Designing a minibinder against interleukin-1

The target is interleukin-1 from Metatheria.

Target sequence: FMIKISFMVPQEKEIHDIHQYVWVLQGSMLVAVPNDETVKAVTLEEAPCRDDNLENGKGIPIYIGIKGRDICLACEMSGKAAVLQLLNKKIWDLYQSKEAQLPFVFYRNYTGSTHTLESAACPGWFICTSREQNQPVKMTQNLGKHNTAFYLN

Starting binder: PSYEELLREYRIANRLKAYVEQEIRQFYEQGGNKDGGSPASEKKLKKYQEQYPELQELMKILEEMIERFERKEREEQQ

Modelled complex:
Amino acid sequence: FMIKISFMVPQEKEIHDIHQYVWVLQGSMLVAVPNDETVKAVTLEEAPCRDDNLENGKGIPIYIGIKGRDICLACEMSGKAAVLQLLNKKIWDLYQSKEAQLPFVFYRNYTGSTHTLESAACPGWFICTSREQNQPVKMTQNLGKHNTAFYLN
Amino acid sequence: PSYEELLREYRIANRLKAYVEQEIRQFYEQGGNKDGGSPASEKKLKKYQEQYPELQELMKILEEMIERFERKEREEQQ
Repeated sequence: FMIKISFMVPQEKEIHDIHQYVWVLQGSMLVAVPNDETVKAVTLEEAPCRDDNLENGKGIPIYIGIKGRDICLACEMSGKAAVLQLLNKKIWDLYQSKEAQLPFVFYRNYTGSTHTLESAACPGWFICTSREQNQPVKMTQNLGKHNTAFYLN
Repeated sequence: PSYEELLREYRIANRLKAYVEQEIRQFYEQGGNKDGGSPASEKKLKKYQEQYPELQELMKILEEMIERFERKEREEQQ
């Protein structure tokens, strides 16, 4: 009785922020950079998290991977700050799990034409980019200081 | 399948249905089809539109199976 929807999962998404920066992979980090014809922007993979015990009202729970790599985004507390991690993980393995792999879960919330991405493991912490170019993609709990709004196409 | 497995499959299908609904809504709210959209965007939308009724049908099947288990349980309690 399993749904055969593999052609919809994972869904490929292109991401940029309100400053039109795209994401590139530099070593083990994502960096937000101005887009031009020399930039090799990553394509994200998105899959819904199937765990039915997750908090309602925070958006759609998803897993986020990087196309062409066995890498997924994760978030865990390190001391008093949440740290965005790129971990060796196949997004399909996360999707197939009926229980949430919580460090890999983000709530995607749609507001107008942009989305926010809140960590499920670190409530109140959102994926963010700086106004300054060529800065790492990070986590923030200060929504007024950093950009947390993204276009996902 | 067990009763608990059916309940879980139903709730999973419902979450996927909500996910597909939001993807379709985002396509239209971003005006992606004003100029016919790009071939890639239209292909994505078509896939979602094809999947949605399949999810609805699966949910109906699961509802019937769940109801049968619940009815059998009530009859055994009498």

Every structure and outcome here is a computed prediction, and none comes from an assay.

We begin with the binder's arginine 8 to glutamine and tyrosine 48 to glutamine, one in each helix. The starting design, our incumbent, has no reliable placement on the target, so neither has known contacts. The short version: likely worse binding. The variant is also unplaced, leaving the loss unexplained.

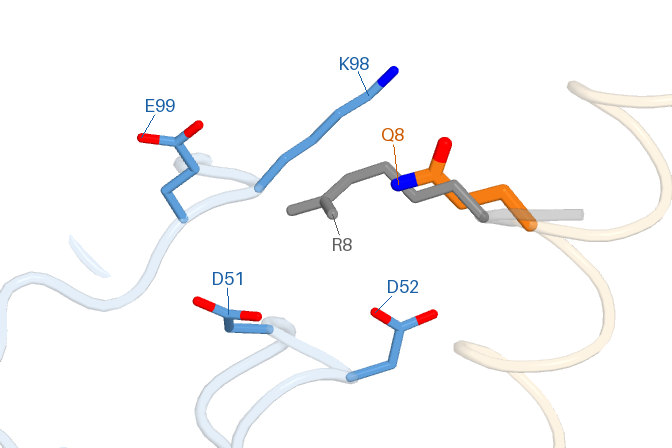
Arginine 8 to glutamine near the target's Asp52 and Lys98, with old side chains gray, new ones orange and target residues blue. In every panel, a dashed line is a polar contact in that particular model; the text counts only contacts that most of the models share.

Next come leucine 7 to valine and alanine 40 to lysine, again without known partners. The prediction is no real change from the incumbent. Lys40 forms a salt bridge with the target's Glu12 and Val7 makes no lasting contact, but neither is kept.

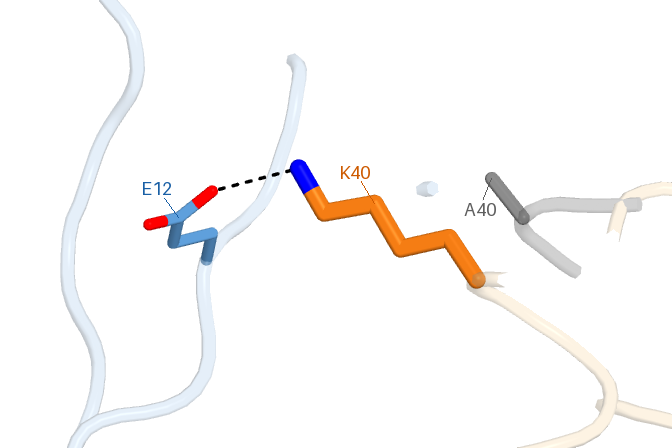
Alanine 40 to lysine, beside the target's Glu12.

In the first helix, we take leucine 16 to phenylalanine, tyrosine 19 to arginine and glutamine 22 to asparagine. The complex is likely looser than the incumbent's. No dependable binding position emerges to tell us why.

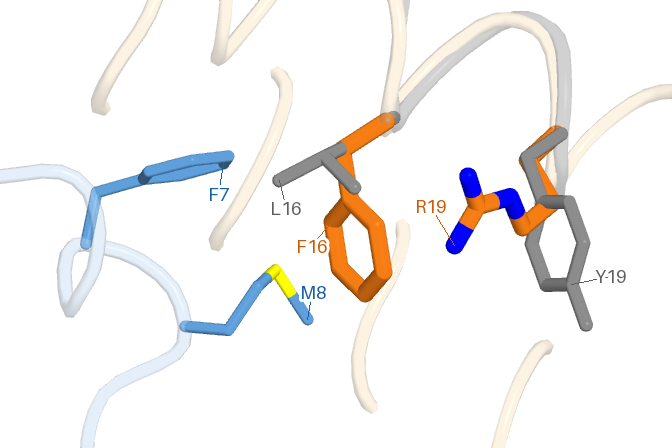
Tyrosine 19 to arginine and leucine 16 to phenylalanine, with the target's Phe7 and Met8.

Now we have arginine 11 to methionine and leucine 58 to tryptophan, one per helix. In short, binding is likely worse. One removes a charge and the other adds bulk, but without a settled placement we cannot blame either.

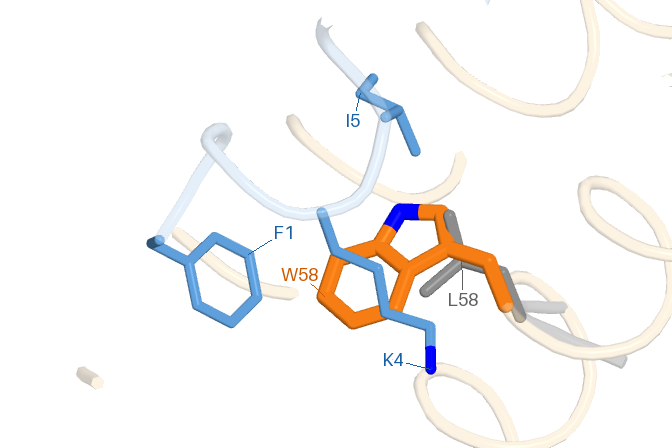
Leucine 58 to tryptophan, with the target's Phe1, Lys4 and Ile5.

The next trial combines isoleucine 12 to tyrosine, tyrosine 19 to phenylalanine and glutamine 26 to arginine, all in the first helix. We record a predicted regression from the incumbent, again with no trustworthy contacts to explain it.

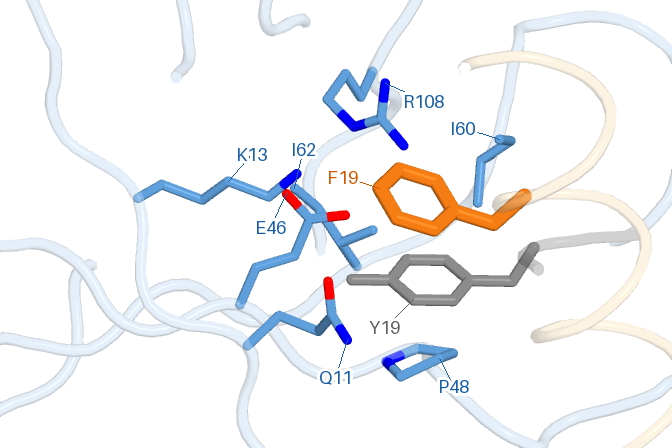
Tyrosine 19 to phenylalanine, near the target's Glu46, Pro48, Ile60 and Ile62.

We try glutamine 56 to isoleucine alone, in the second helix. The complex is likely about as tight as the incumbent's. The binder's placement remains uncertain, and we keep the starting design.

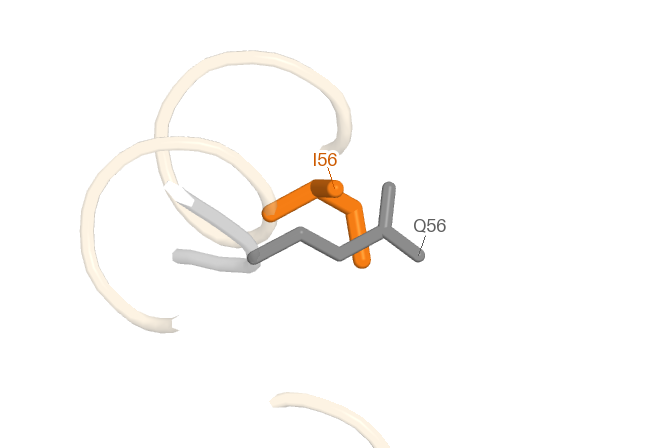
Glutamine 56 to isoleucine, with no target residue near enough to draw.

Back in the first helix, we pair arginine 15 to lysine with glutamate 23 to leucine. The short answer: likely no change. With neither design reliably placed, this says little about what these positions need.

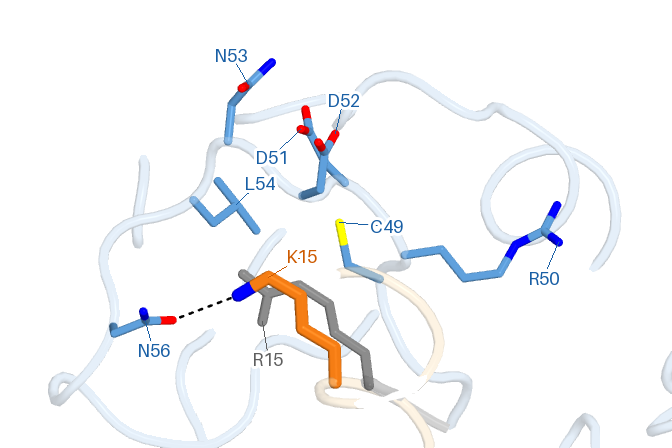
Arginine 15 to lysine, beside the target's loop from Cys49 to Asn56.

Then come arginine 8 to lysine and glutamine 26 to isoleucine in the first helix, and lysine 44 to arginine in the second, none with established partners. We record a large predicted improvement, and this becomes the incumbent. The binder now has a definite position. Lys8 forms a salt bridge with the target's Asp52, and Ile26 rests against the target's Tyr110. Arg44 lies along the target's Gln11 and Lys13, despite the latter's like charge, and hydrogen-bonds to the backbone of its Glu12. Anchors on both helices may fix the orientation, though we cannot divide the credit.

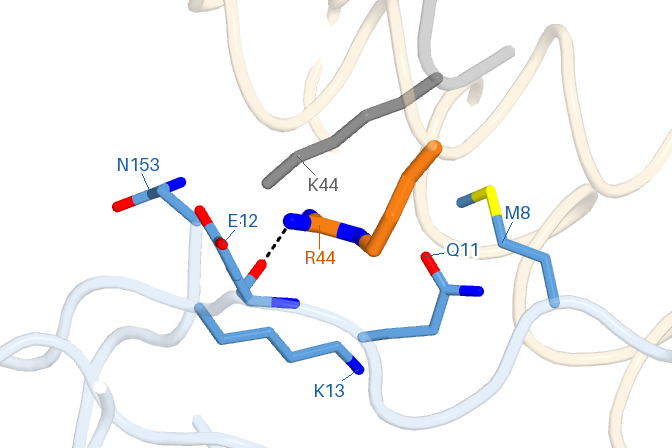
Lysine 44 to arginine, with the target's Gln11, Glu12 and Lys13.

Next are glutamate 23 to glutamine and arginine 44 to lysine. Arg44 holds that backbone bond, while Glu23 forms salt bridges with the target's Lys13 and Arg108, close to its Glu46. The complex is likely far looser than the incumbent's. The defined placement disappears. Glutamine lacks the charge and lysine lacks arginine's broad hydrogen-bonding head, so either could be responsible.

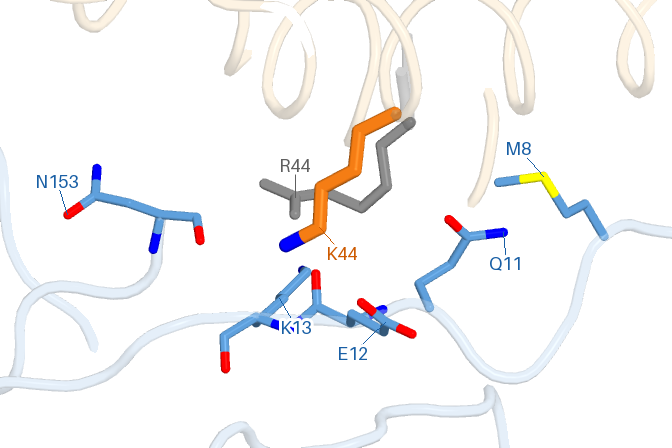
Arginine 44 to lysine, overlaid on the earlier pose near the target's Gln11, Glu12 and Lys13.

Now take lysine 43 to arginine, at a second-helix position with no persistent target contact. In brief, likely no change. Arg43 finds no partner either. The target's Met8 gains the binder's Tyr19 and loses its Gln51, and the incumbent stays.

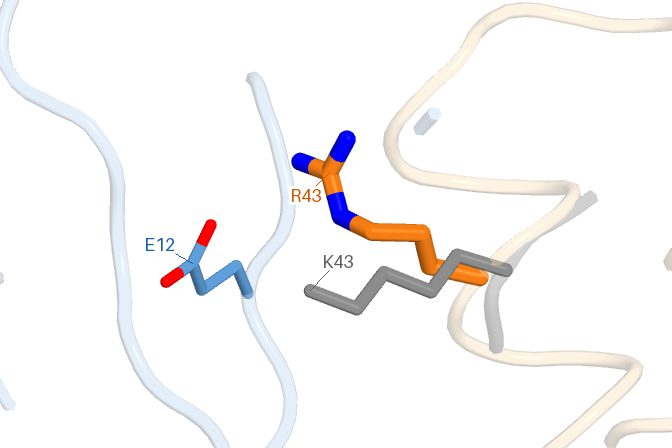
Lysine 43 to arginine, with the target's Glu12.

We turn to isoleucine 12 to glutamine. Ile12 sits against the target's Arg50 and Lys98. This is a predicted improvement, and it is carried forward. Gln12 keeps both neighbours, adds the target's Asp52 and hydrogen-bonds to the backbone of its Lys98, while the binder's Arg15 gains contact with the target's Leu54. This charged loop surface probably rewards a flexible side chain that can reach its backbone with a hydrogen bond.

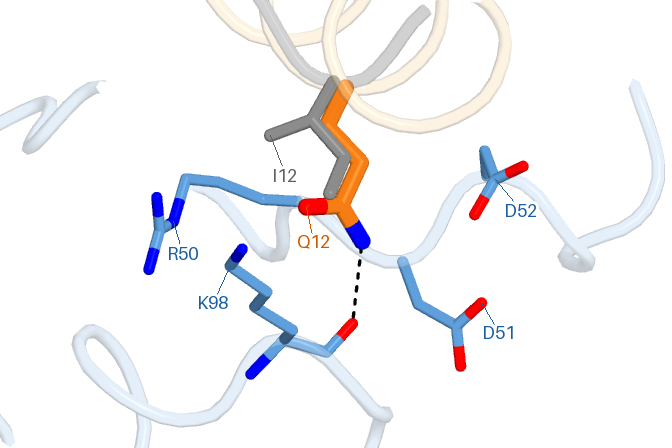
Isoleucine 12 to glutamine, among the target's Arg50, Asp51, Asp52 and Lys98.

Next we combine glutamate 9 to tyrosine, arginine 11 to asparagine and arginine 15 to lysine. Glu9 grazes the target's first residues and Lys98, and Arg11 forms a salt bridge with its Asp52. Arg15 hydrogen-bonds to the target's Asn56 and the backbone of its Asp51 and Leu54. The complex is likely much looser than the incumbent's. The binder shifts: Tyr9 meets the target's Phe1, Asn11 only brushes the loop, and Lys15 trades its hydrogen bonds for a salt bridge with the target's Asp52, which Lys8 releases. Dismantling this loop network plausibly outweighs the contacts gained elsewhere.

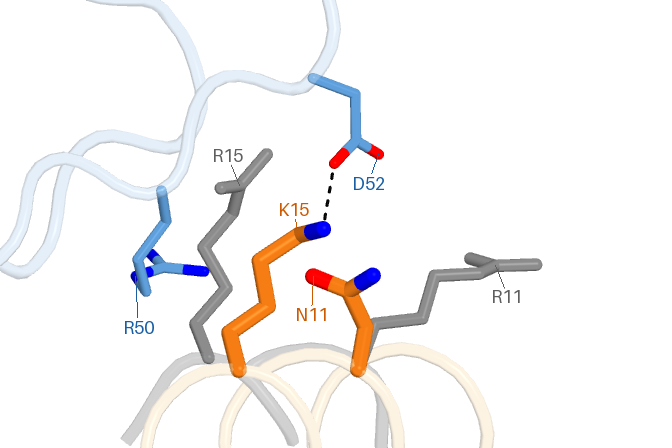
Arginine 15 to lysine and arginine 11 to asparagine, with the target's Arg50 and Asp52.

Consider glutamine 12 to arginine with glutamate 70 to lysine. Gln12 nestles among the target's Arg50, Asp52 and Lys98, while Glu70 has no regular partner. The upshot: likely no change, so Gln12 stays. Lys70 is equally unengaged. Arg12 bonds to the backbone of the target's Ser97 and Lys98, but like charge near its Arg50 and lost packing by the binder's Arg15 and Leu16 may cancel any benefit.

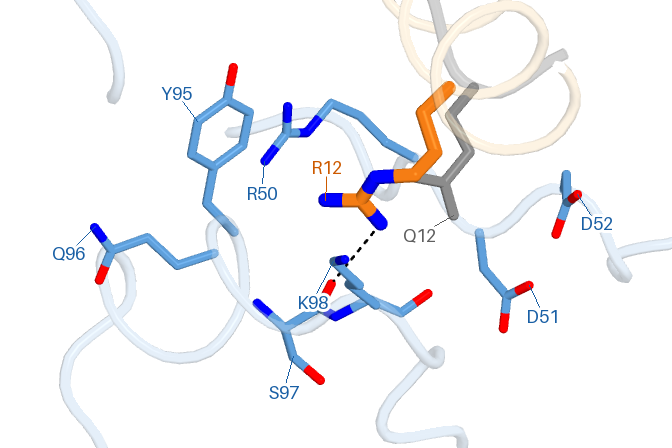
Glutamine 12 to arginine, near the target's Arg50, Ser97 and Lys98.

Now come proline 1 to leucine, glutamate 9 to serine and isoleucine 26 to lysine. Pro1 has no stable contact, Glu9 only light ones, and Ile26 leans on the target's Tyr110 and His115. We record a large predicted regression. The binder can no longer be placed reliably. Position 26 may prefer a nonpolar side chain against those rings, consistent with the earlier arginine there, though neither was tested alone.

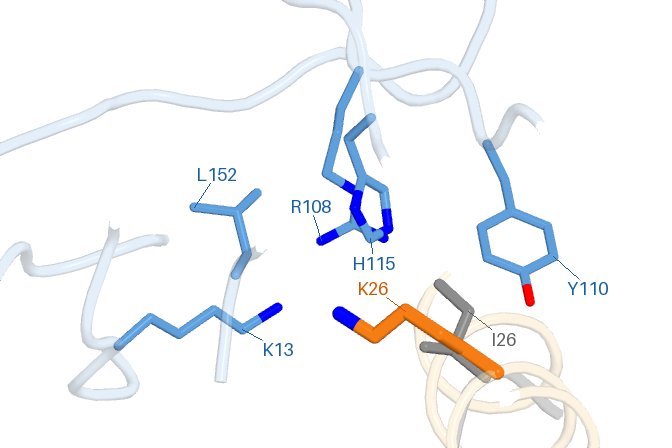
Isoleucine 26 to lysine, near the target's Arg108, Tyr110 and His115.

In the second helix, we try lysine 47 to alanine and glutamine 51 to tryptophan. Lys47 skims the target's Gln11, while Gln51 contacts its Phe7 and Met8 and bonds to the latter's backbone. The complex is likely tighter, and both substitutions join the incumbent. Ala47 remains marginal. Trp51 spreads over the target's Phe7, Met8, Val9 and Gln11, hydrogen-bonding to the backbone at Phe7. The binder's Glu9, Gln12 and Arg15 also gain contacts. A broad ring with a hydrogen-bond donor seems to suit this largely nonpolar loop, although Ala47 may contribute.

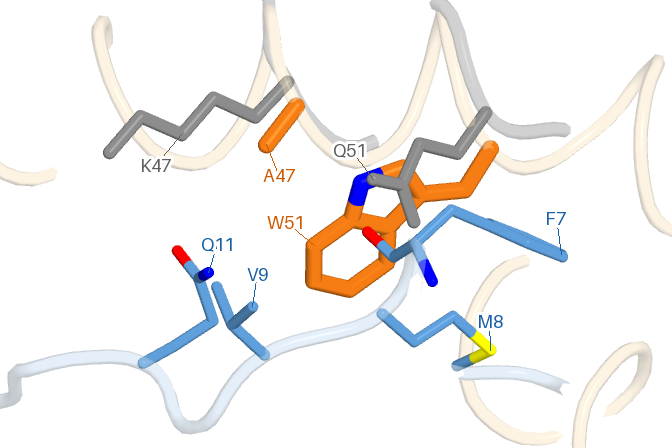
Glutamine 51 to tryptophan and lysine 47 to alanine, with the target's Phe7, Met8, Val9 and Gln11.

Next we pair arginine 11 to glutamine with glutamate 23 to aspartate. Arg11 forms a salt bridge with the target's Asp52, and Glu23 with its Lys13 and Arg108. The short version: likely much worse binding. Asp23 keeps its bridges, but Gln11 touches the target's Asp52 without pairing charges, and the binder's Pro1, Glu9 and Gln12 lose contacts. The missing charge may be the cost, or the shorter aspartate may pull the helix out of position.

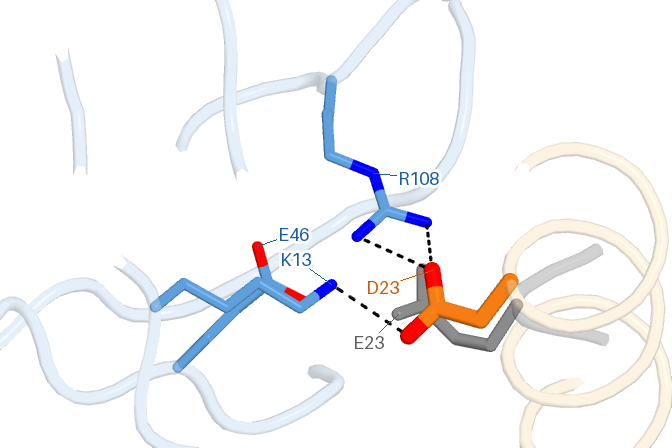
Glutamate 23 to aspartate, with the target's Lys13, Glu46 and Arg108.

Then we have glutamate 29 to tyrosine and leucine 55 to methionine. Glu29 just reaches the target's Tyr110, and Leu55 sits against its Phe7 and Met8. We record a large predicted step back from the incumbent. Tyr29 settles on the target's Tyr110 and Gly112, but Met55 holds no contact, and the binder's Gln12 loses its bond to the target's Asp52. Branched leucine may fit its patch better than flexible methionine.

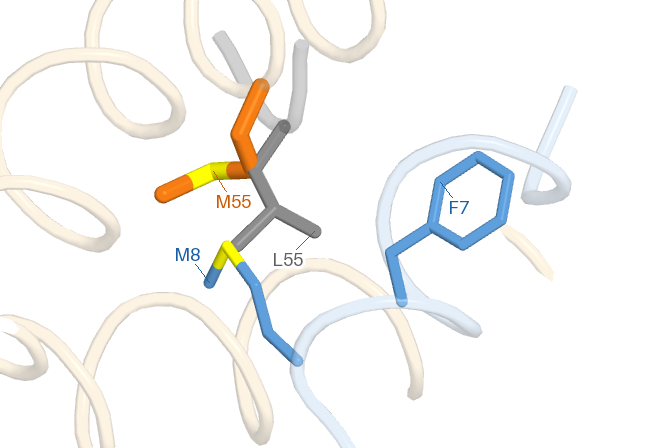
Leucine 55 to methionine, with the target's Phe7 and Met8.

We combine tyrosine 19 to phenylalanine with leucine 55 to methionine. Leu55 contacts the target's Phe7 and Met8, while Tyr19 lies on its Pro48, Ile60 and Ile62 and hydrogen-bonds to its Glu46. The complex is likely far looser than the incumbent's. Phe19 keeps the packing but lacks the hydroxyl for that bond. Met55 again disengages, and the binder's Gln12 and Leu16 lose contacts. Methionine is common to both setbacks, which makes it suspect without clearing its companions.

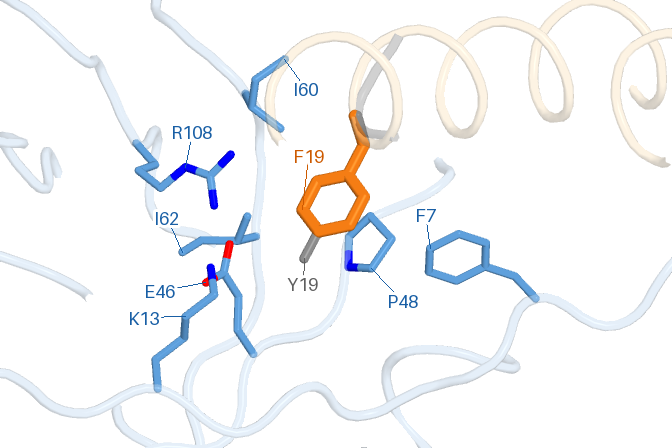
Tyrosine 19 to phenylalanine, near the target's Glu46, Pro48, Ile60 and Ile62.

The best design overall carries Lys8, Gln12, Ile26, Arg44, Ala47 and Trp51. It has a confidently modelled interface and is predicted to bind far better than the start.

Final binder: PSYEELLKEYRQANRLKAYVEQEIRIFYEQGGNKDGGSPASEKRLKAYQEWYPELQELMKILEEMIERFERKEREEQQ

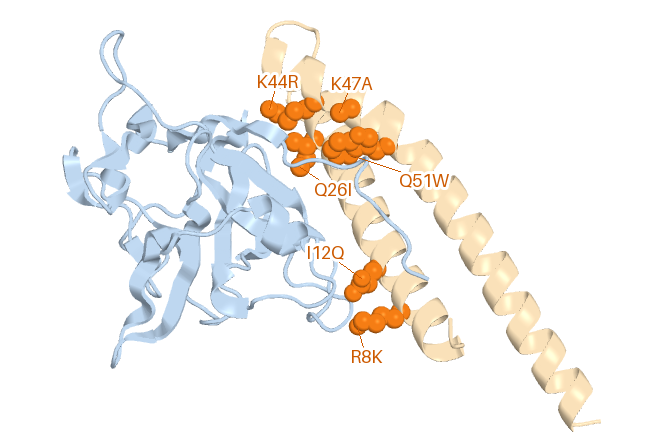
The final complex, with the target pale blue, the binder pale orange and substituted side chains as orange spheres.

So what does this target want? At its loop around Asp52, the predictions favor positive side chains at binder positions 8 and 11, glutamine at 12, where arginine does about as well, and arginine at 15 to bond with the backbone. Further along that helix, they favor Tyr19 reaching the target's Glu46, Glu23 pairing with its Lys13 and Arg108, and nonpolar Ile26 against its Tyr110. On the second helix, they favor Arg44 at the backbone of the target's Glu12, with Trp51 and Leu55 covering its Phe7 and Met8.

They discourage removing the charge at binder position 11, neutralizing or shortening Glu23, putting a positive charge at 26, and even the mild-looking swaps to Lys15, Phe19, Lys44 or Met55. Those warnings come from combined substitutions, so each remains an inference.